Designing a nanobody against a phage P1-related protein

A methionine flanked by prolines sits in a loop of the target, a bacterial phage P1-related protein, beside a helix bearing both greasy and charged side chains. Our binder is a nanobody, whose binding loops are CDR1, CDR2 and CDR3. Every structure and every change in binding here comes from computation, with nothing measured.

Target: MATNMADNNWLPPIMPCADLNDWQRYEDILYKVYLDDLFHNPPKYLGMVVKTKYHPPYKNKAYSFWHLTHEGKIEDQRTPDLRRCERLCWVKPIINHHQDLMCWVRPDKNNRHYIWHKNEKYLIVLQPIKDFYLLVTAYQISEVWRAERYTQEAERYA

Starting nanobody: QVQLVESGGGSVQAGGSLRLSCVASGDAHRIVTNGWFRQAPGKEREGVAALIRRAGITYYADSVKGRFTVSLDNAKNTVYLQMNSLKPEDTALYYCAAVLAVALGWTNPELYAYWGQGTQVTVSA

Here is the predicted structure of the unmutated complex.
């Protein structure tokens, strides 16, 4: 039985940018965190590695990095999502601690796996692929009603 | 709200070593960037070293590179400054500093929200 009342001792602090005038260097720091956590030493979920998507790259950084840190669909029109940027360092720890969190499989053709940190309203979506999981998305839910619906879904499919 | 307390200062002859400690309490787990600063009498406070904890990236002023090393003992909420091959020019009041954000302008004291009271280092010829 996983509970969100388990303490957050394993969740690292968020990493805001102290001076937005240093944005490009901040983005490079985030990419180092992305590479360290999600490429070089990826987490495991249910005994299999969790992978991210490199192609198509933009400005020599992986597709999944932009998806995890920015809003928008077109790369040169994406805008930074500061809340996603600050929490990029949460993705690996949350996946590694999925046994302490609400997890479920949505019964659809993709059988996607959801990991829900209720207290922080943080959602991770994984797609099973042959012998690994693909990280589809990860972000904090801002709307209380959407967060409540994820909690209800977790309870329904637990 | 973070509180920082430095220790480990003292007097040493040139060529000697000292290790400064900075113990953090309160919301210490939220610290993202640690900095070490120093101020000699009549001079402006200058950045000595910095650590961006999660990324594991360290920065050093050119005057101390190769001689000073910053490190973190996360379990003790303590940041260290190992100072080797000390010179009379290293004589100063040393401060530890912290902020809950990535401070890439690490030498700018305005980016740091929390400061210790300082510990004196005196290096005699």
């Amino acid at each position: 039985m996983a509970t969100n009342m388990a303490d957050n001792n394993w969740l690292p602090p968020i990493m805001p940018c102290a001076d937005l005038n240093d944005w490009q260097r901040y983005e490079d720091i985030l990419y180092k965190v992305y590479l360290d956590d999600l490429f070089h030493n990826p987490p495991k979920y249910l005994g299999m590695v969790v992978k991210t998507k490199y192609h198509p790259p933009y400005k020599n950084k992986a597709y999944s990095f932009w998806h995890l840190t920015h809003e928008g669909k077109i790369e040169d029109q994406r805008t930074p999502d500061l809340r996603r940027c600050e929490r990029l360092c949460w993705v690996k720890p949350i996946i590694n601690h999925h046994q302490d969190l609400m997890c479920w499989v949505r019964p659809d053709k993709n059988n996607r796996h959801y990991i829900w940190h209720k207290n922080e309203k943080y959602l991770i979506v994984l797609q099973p692929i042959k012998d690994f999981y693909l990280l589809v998305t990860a972000y904090q839910i801002s709307e209380v009603w959407r967060a409540e619906r994820y909690t209800q879904e977790a309870e329904r499919y637990a | 709200q973070v509180q920082l307390v430095e220790s480990g200062g003292g007097s040493v002859q040139a060529g000697g070593s000292l290790r400064l400690s900075c113990v953090a309490s309160g919301d210490a787990h939220r610290i993202v960037t640690n900095g070490w600063f120093r101020q000699a009498p009549g001079k402006e406070r200058e950045g000595v070293a910095a650590l961006i904890r999660r990324a594991g990236i360290t920065y050093y002023a050119d005057s101390v590179k190769g001689r000073f090393t910053v490190s973190l003992d996360n379990a003790k909420n303590t940041v260290y400054l190992q100072m080797n091959s000390l010179k009379p020019e290293d004589t100063a009041l040393y401060y530890c500093a912290a902020v809950l954000a990535v401070a890439l302008g690490w030498t700018n004291p305005e980016l740091y929200a929390y400061w210790g009271q300082g510990t004196q280092v005196t290096v005699s010829a």

Residues are numbered sequentially along each chain, without an antibody scheme. All mutations are in the binder, and each is made in and compared with the working design, the best so far.

Design 1. Problem: What does V32F do in CDR1? Solution: It is predicted to diminish binding sharply. The binder's Val32 rests against the target's Met15, whereas the phenylalanine variant has no reliable bound pose. The ring is probably too bulky for this spot.

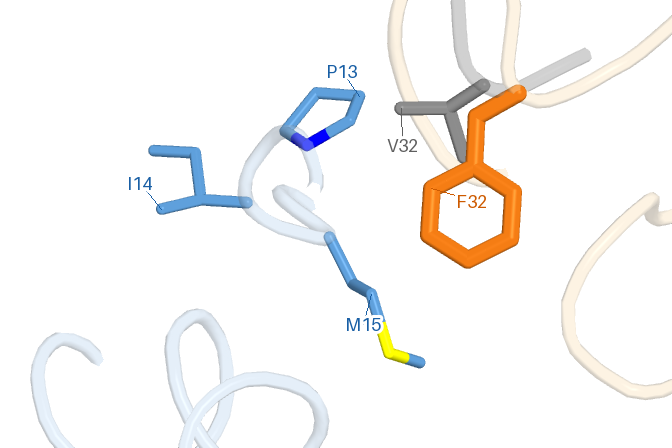
V32F near the target's Pro13, Ile14 and Met15, with the old side chain gray, the new one orange and target residues blue. Each close-up shows one of several predicted models, with close polar atoms joined by dashes; the text goes by what most predictions agree on, which may be fewer bonds.

Design 2. Problem: How does I57W+L111Y, spanning CDR2 and CDR3, fare? Solution: A steep fall in binding is predicted. The binder's Ile57 lies against the target's helical Ile29 and Lys32, while its Leu111 grazes the target's Ala18 and Asp19. With both aromatics present, no convincing complex emerges. Crowding is plausible, but neither mutation can be blamed individually.

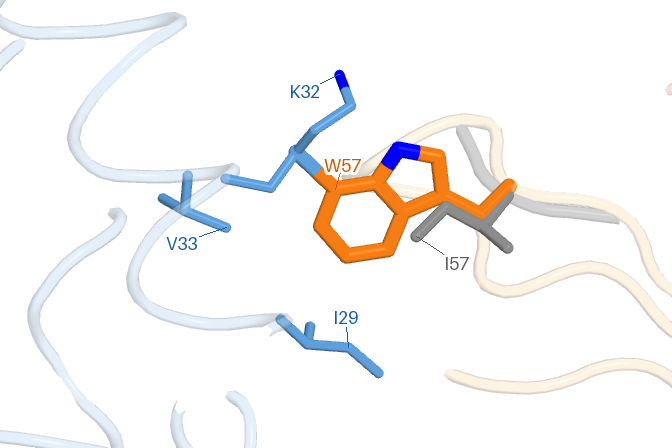
I57W with the target's Ile29, Lys32 and Val33.

Design 3. Problem: What follows from V32S? Solution: This mutation is predicted to diminish binding. Serine only brushes the target's Ile14 and Met15, and the binder's Arg54 loses its hydrogen bond to the backbone of target Cys89. Taken with the phenylalanine result, this suggests that position 32 suits a modest hydrophobic side chain.

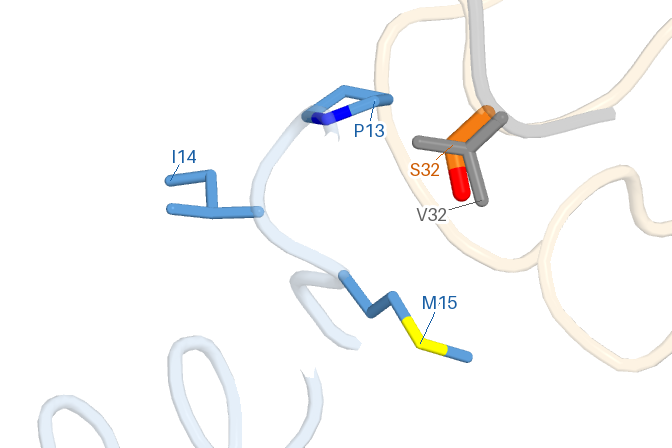
V32S with the target's Pro13, Ile14 and Met15.

Design 4. Problem: What about A103S in CDR3? Solution: Predicted binding drops heavily. Alanine and serine both skim the target's Ala18, though the binder's Val32 now loses its packing against target Met15. These contacts do not account for so large a loss.

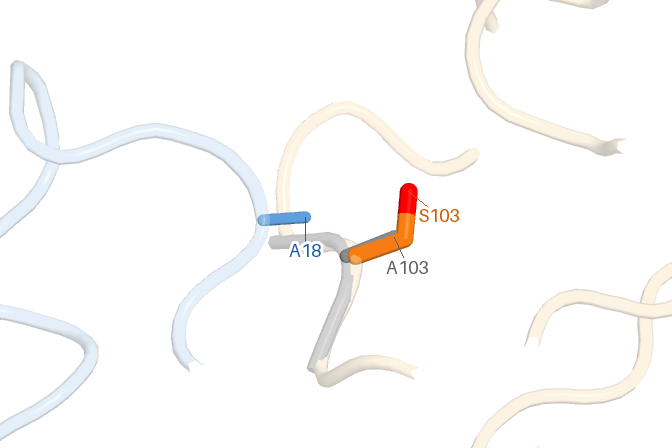
A103S beside the target's Ala18.

Design 5. Problem: How does R54N in CDR2 affect binding? Solution: The model expects it to diminish binding. The binder's Arg54 lies against the target's Met15 and Cys89, forms a salt bridge with Asp37 and hydrogen-bonds to the Cys89 backbone. Asparagine keeps only the Met15 contact, apparently being too short to reach the rest.

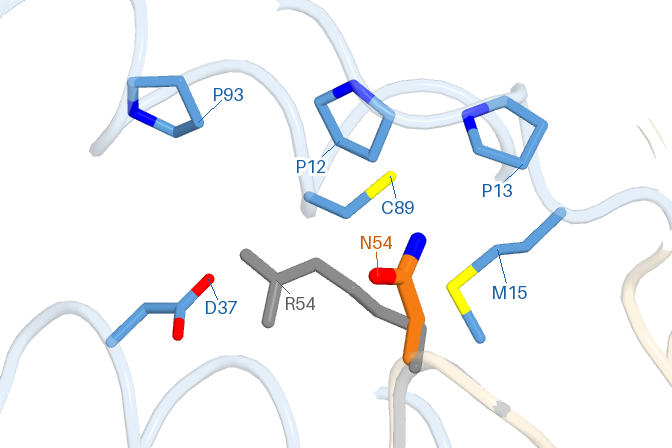
R54N with the target's Pro12, Pro13, Met15, Asp37, Cys89 and Pro93.

Design 6. Problem: What happens with R30F in CDR1? Solution: Binding is predicted to diminish. Both side chains make only glancing contact with the target's Pro13, so the contacts leave the loss unexplained. An exposed ring with little to cover may be less suitable than a charged group.

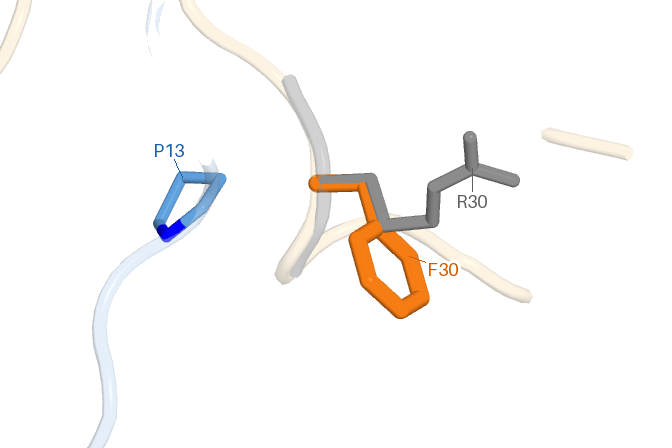
R30F near the target's Pro13.

Design 7. Problem: What does A101P+L104T do in CDR3? Solution: The pair is predicted to diminish binding greatly. The binder's Ala101 sits against the target's Pro16 and Ala18. Its Leu104 lies along the target's Asp22, Arg25, Tyr26 and Ile29, with a backbone hydrogen bond to Arg25. The variant has no dependable pose. Proline might distort the loop, but the two effects cannot be separated.

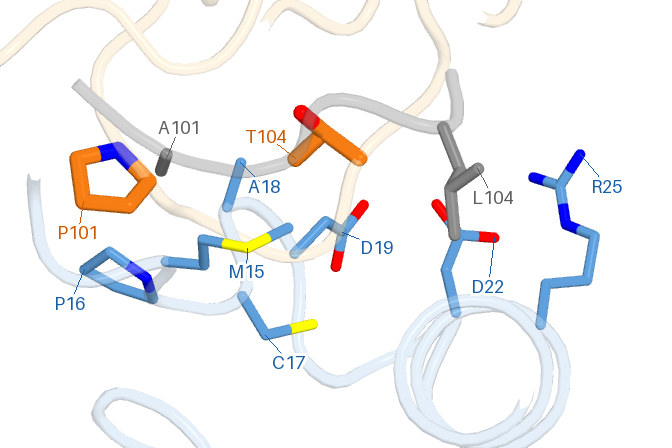
A101P+L104T laid onto the earlier design's pose, with the target's Met15 through Asp19, Asp22 and Arg25.

Design 8. Problem: Where does L111D leave binding? Solution: Essentially unchanged, by prediction. The binder's Leu111 only skirts the target's Ala18 and Asp19, and aspartate makes no lasting contact. The binder's Leu104 also slips off target Ile29. Position 111 seems peripheral in this pose, and the starting sequence remains the working design.

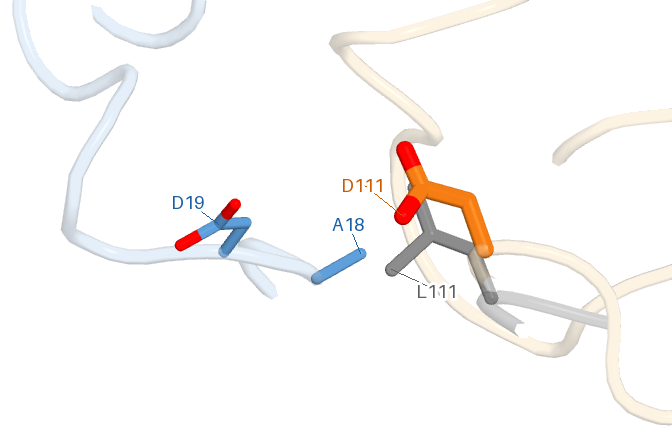
L111D near the target's Ala18 and Asp19.

Design 9. Problem: What is the effect of V102I in CDR3? Solution: It is predicted to boost binding. Like valine, isoleucine nestles among the target's Met15, Tyr26 and Ile29 and forms backbone-to-backbone hydrogen bonds with Pro16 and Ala18. The binder's Leu104 leaves target Ile29, gaining contact with Cys17 and Asp19 and a backbone hydrogen bond to Asp19. The binder's Val32 loses its packing against target Met15. The extra carbon may help by reseating the loop. V102I enters the working design.

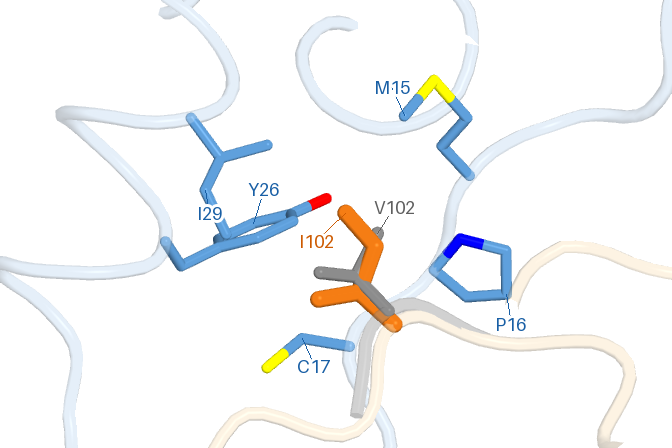
V102I with the target's Met15, Pro16, Cys17, Tyr26 and Ile29.

Design 10. Problem: How does H29R in CDR1 compare? Solution: Predicted binding holds level. Histidine grazes the target's Pro13, while arginine hydrogen-bonds to the backbone of target Asn9. A bond at the fringe, where water competes, may be worth little. His29 stays in the binder.

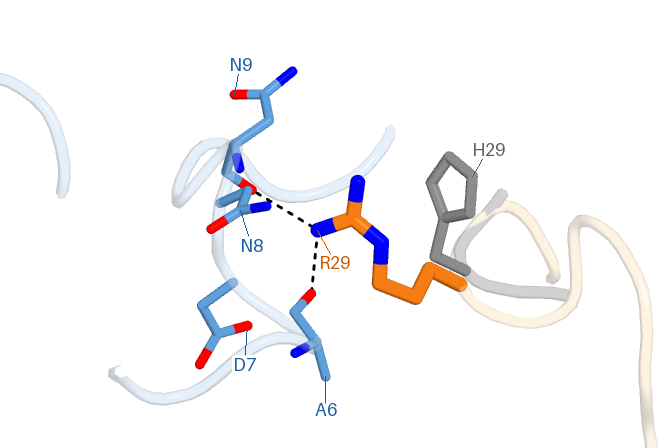
H29R near the target's Ala6, Asp7, Asn8 and Asn9.

Design 11. Problem: What comes of L104G+G105T in CDR3? Solution: Together they are predicted to boost binding. Glycine gives up leucine's broad packing and backbone hydrogen bonds, merely brushing the target's Asp22, Arg25 and Ile29. At binder position 105, threonine hydrogen-bonds to target Asp22, replacing glycine's backbone bond to Asp19. The binder's Val32 regains target Met15, and its Leu111 settles against target Ala18. A hydroxyl suits this acidic patch, though this design alone cannot apportion credit. Both mutations are carried forward.

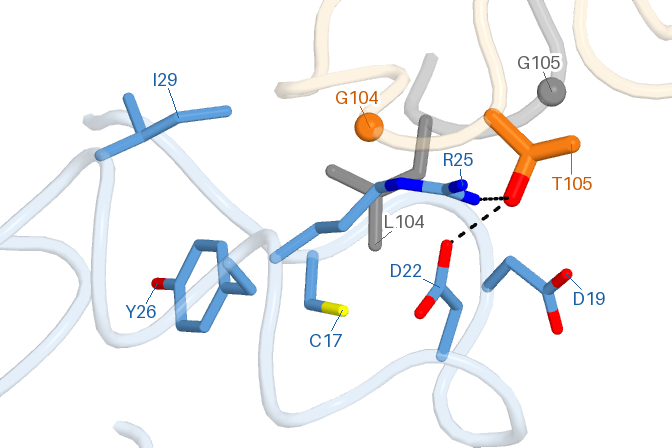
L104G+G105T with the target's Cys17, Asp19, Asp22, Arg25, Tyr26 and Ile29.

Design 12. Problem: What does R30K do? Solution: No real change in binding is predicted. Lysine, like arginine, just reaches the target's Pro13. Since phenylalanine fared worse here, a flexible, charged side chain may be what suits the position. The working design keeps Arg30.

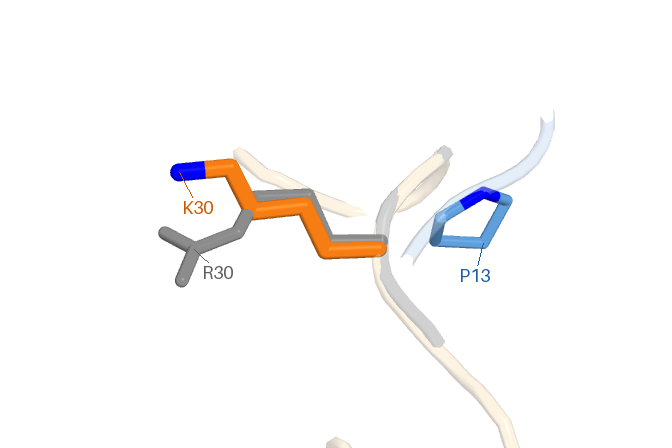
R30K near the target's Pro13.

Design 13. Problem: How does R54Y fare? Solution: A boost in binding is predicted. Tyrosine gives up the salt bridge but hydrogen-bonds to the target's Asp37 and the Cys89 backbone. It also fits against the target's Pro12, Met15, Val33, Asp37 and Cys89. Comparing asparagine, arginine and tyrosine suggests that reach, packing and hydrogen bonding matter more here than charge. R54Y joins the working design.

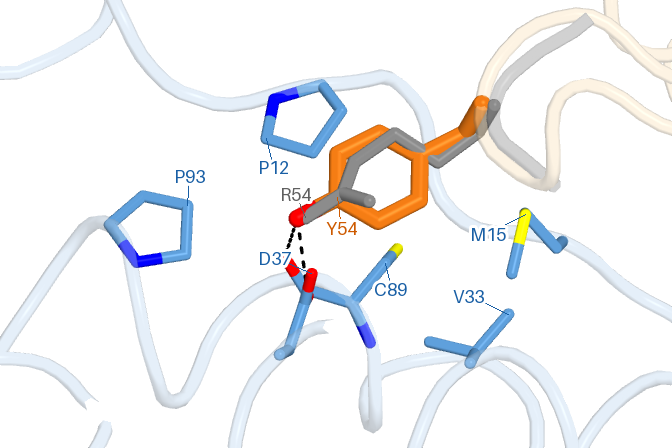
R54Y with the target's Pro12, Met15, Val33, Asp37, Cys89 and Pro93.

Design 14. Problem: What follows from H29S? Solution: Binding is expected to stay about the same. Serine has only histidine's faint contact with the target's Pro13. With arginine also neutral, binder position 29 appears to contribute little, and the mutation is not kept.

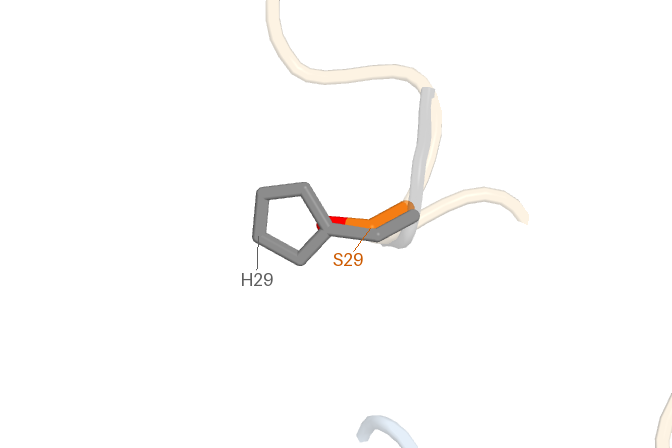
H29S, with no target residue close enough to be drawn.

Design 15. Problem: What happens with I102E? Solution: It is predicted to diminish binding severely. The binder's Ile102 occupies the hydrophobic pocket formed by the target's Met15, Tyr26 and Ile29, and with glutamate no trustworthy pose is found. Burying a charge there, without a partner, is probably too costly.

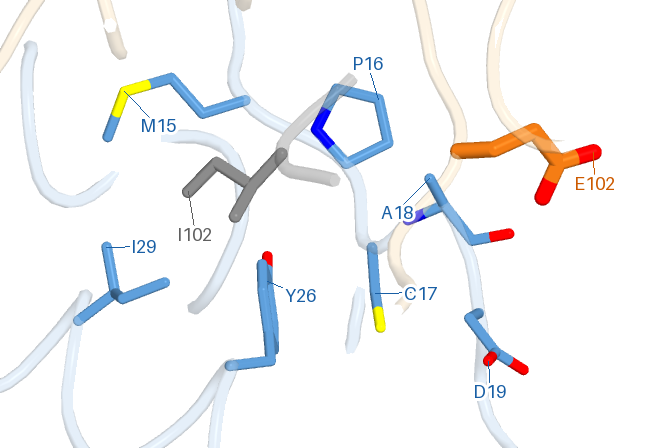
I102E laid onto the earlier design's pose, with the target's Met15 through Asp19, Tyr26 and Ile29.

Design 16. Problem: And what of I102V? Solution: This reversal leaves predicted binding much as it is. Valine keeps the same packing with the target's Met15, Tyr26 and Ile29 and the same backbone bonds to Pro16 and Ala18. Isoleucine's earlier advantage therefore seems to depend on the surrounding sequence. Ile102 stays in the working design.

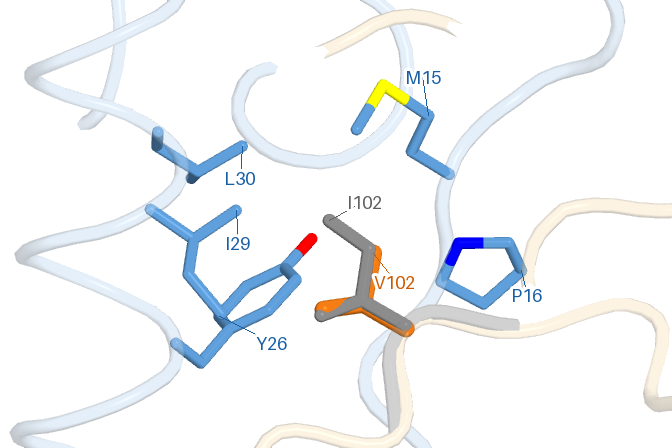
I102V with the target's Met15, Pro16, Tyr26, Ile29 and Leu30.

Design 17. Problem: What does G104L do? Solution: The prediction is for little difference in binding. Leucine again covers the target's Cys17, Asp19, Asp22, Arg25 and Tyr26, with backbone hydrogen bonds to Asp19 and Arg25. The binder's Thr105 trades its bond to target Asp22 for bonds to Asp19. More contact brings no computed gain, which suggests that threonine supplied the benefit in design 11. Gly104 is retained.

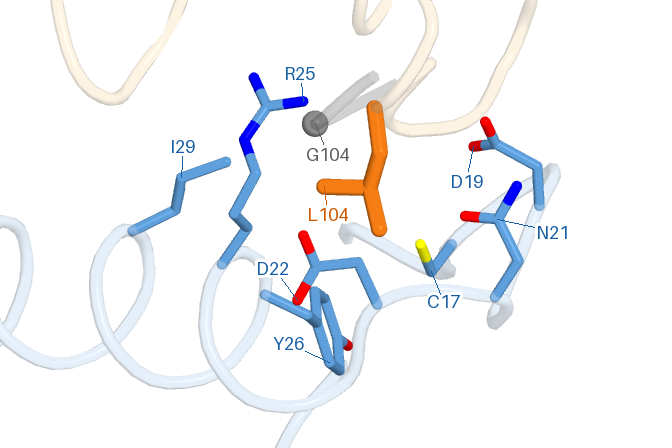
G104L with the target's Cys17, Asp19, Asn21, Asp22, Arg25, Tyr26 and Ile29.

The best overall is design 13, carrying R54Y+V102I+L104G+G105T. It is predicted to bind far better than the starting nanobody, and its interface is modelled with confidence.

Final nanobody: QVQLVESGGGSVQAGGSLRLSCVASGDAHRIVTNGWFRQAPGKEREGVAALIRYAGITYYADSVKGRFTVSLDNAKNTVYLQMNSLKPEDTALYYCAAVLAIAGTWTNPELYAYWGQGTQVTVSA

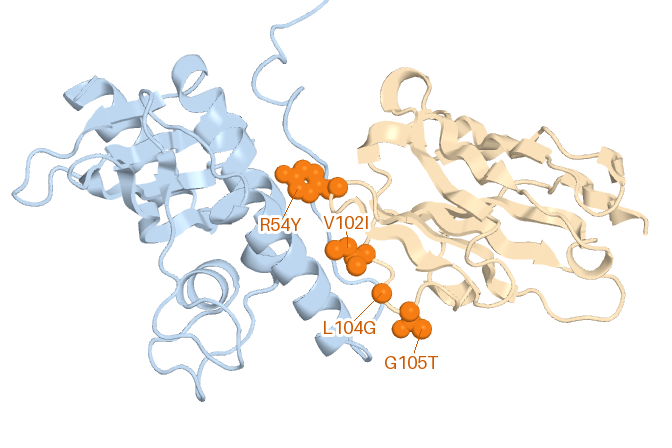
The final complex, with the target pale blue, the binder pale orange and side chains that differ from the start as orange spheres.

For this target, the predictions favor a binder that surrounds Met15. Binder position 102 wants isoleucine or valine in the pocket of target Met15, Tyr26 and Ile29, with its backbone paired to Pro16 and Ala18. Position 54 wants a long hydrogen-bond donor that reaches the target's Asp37 and Cys89, and tyrosine does best of those tried. Valine suits position 32, and threonine appears to suit position 105, beside the target's Asp19 and Asp22.

In the final model, the binder's Ile52 and Ile57 cover target Ile29, its Ala55 backbone bonds to target Lys32, and its Ala101 meets target Pro16 and Ala18. Binder positions 29 and 111 tolerate some change, and 104 accepts glycine or leucine alongside Thr105. The predictions argue against glutamate at 102, phenylalanine or serine at 32, asparagine at 54, phenylalanine at 30 and serine at 103, as well as the pairs I57W+L111Y and A101P+L104T.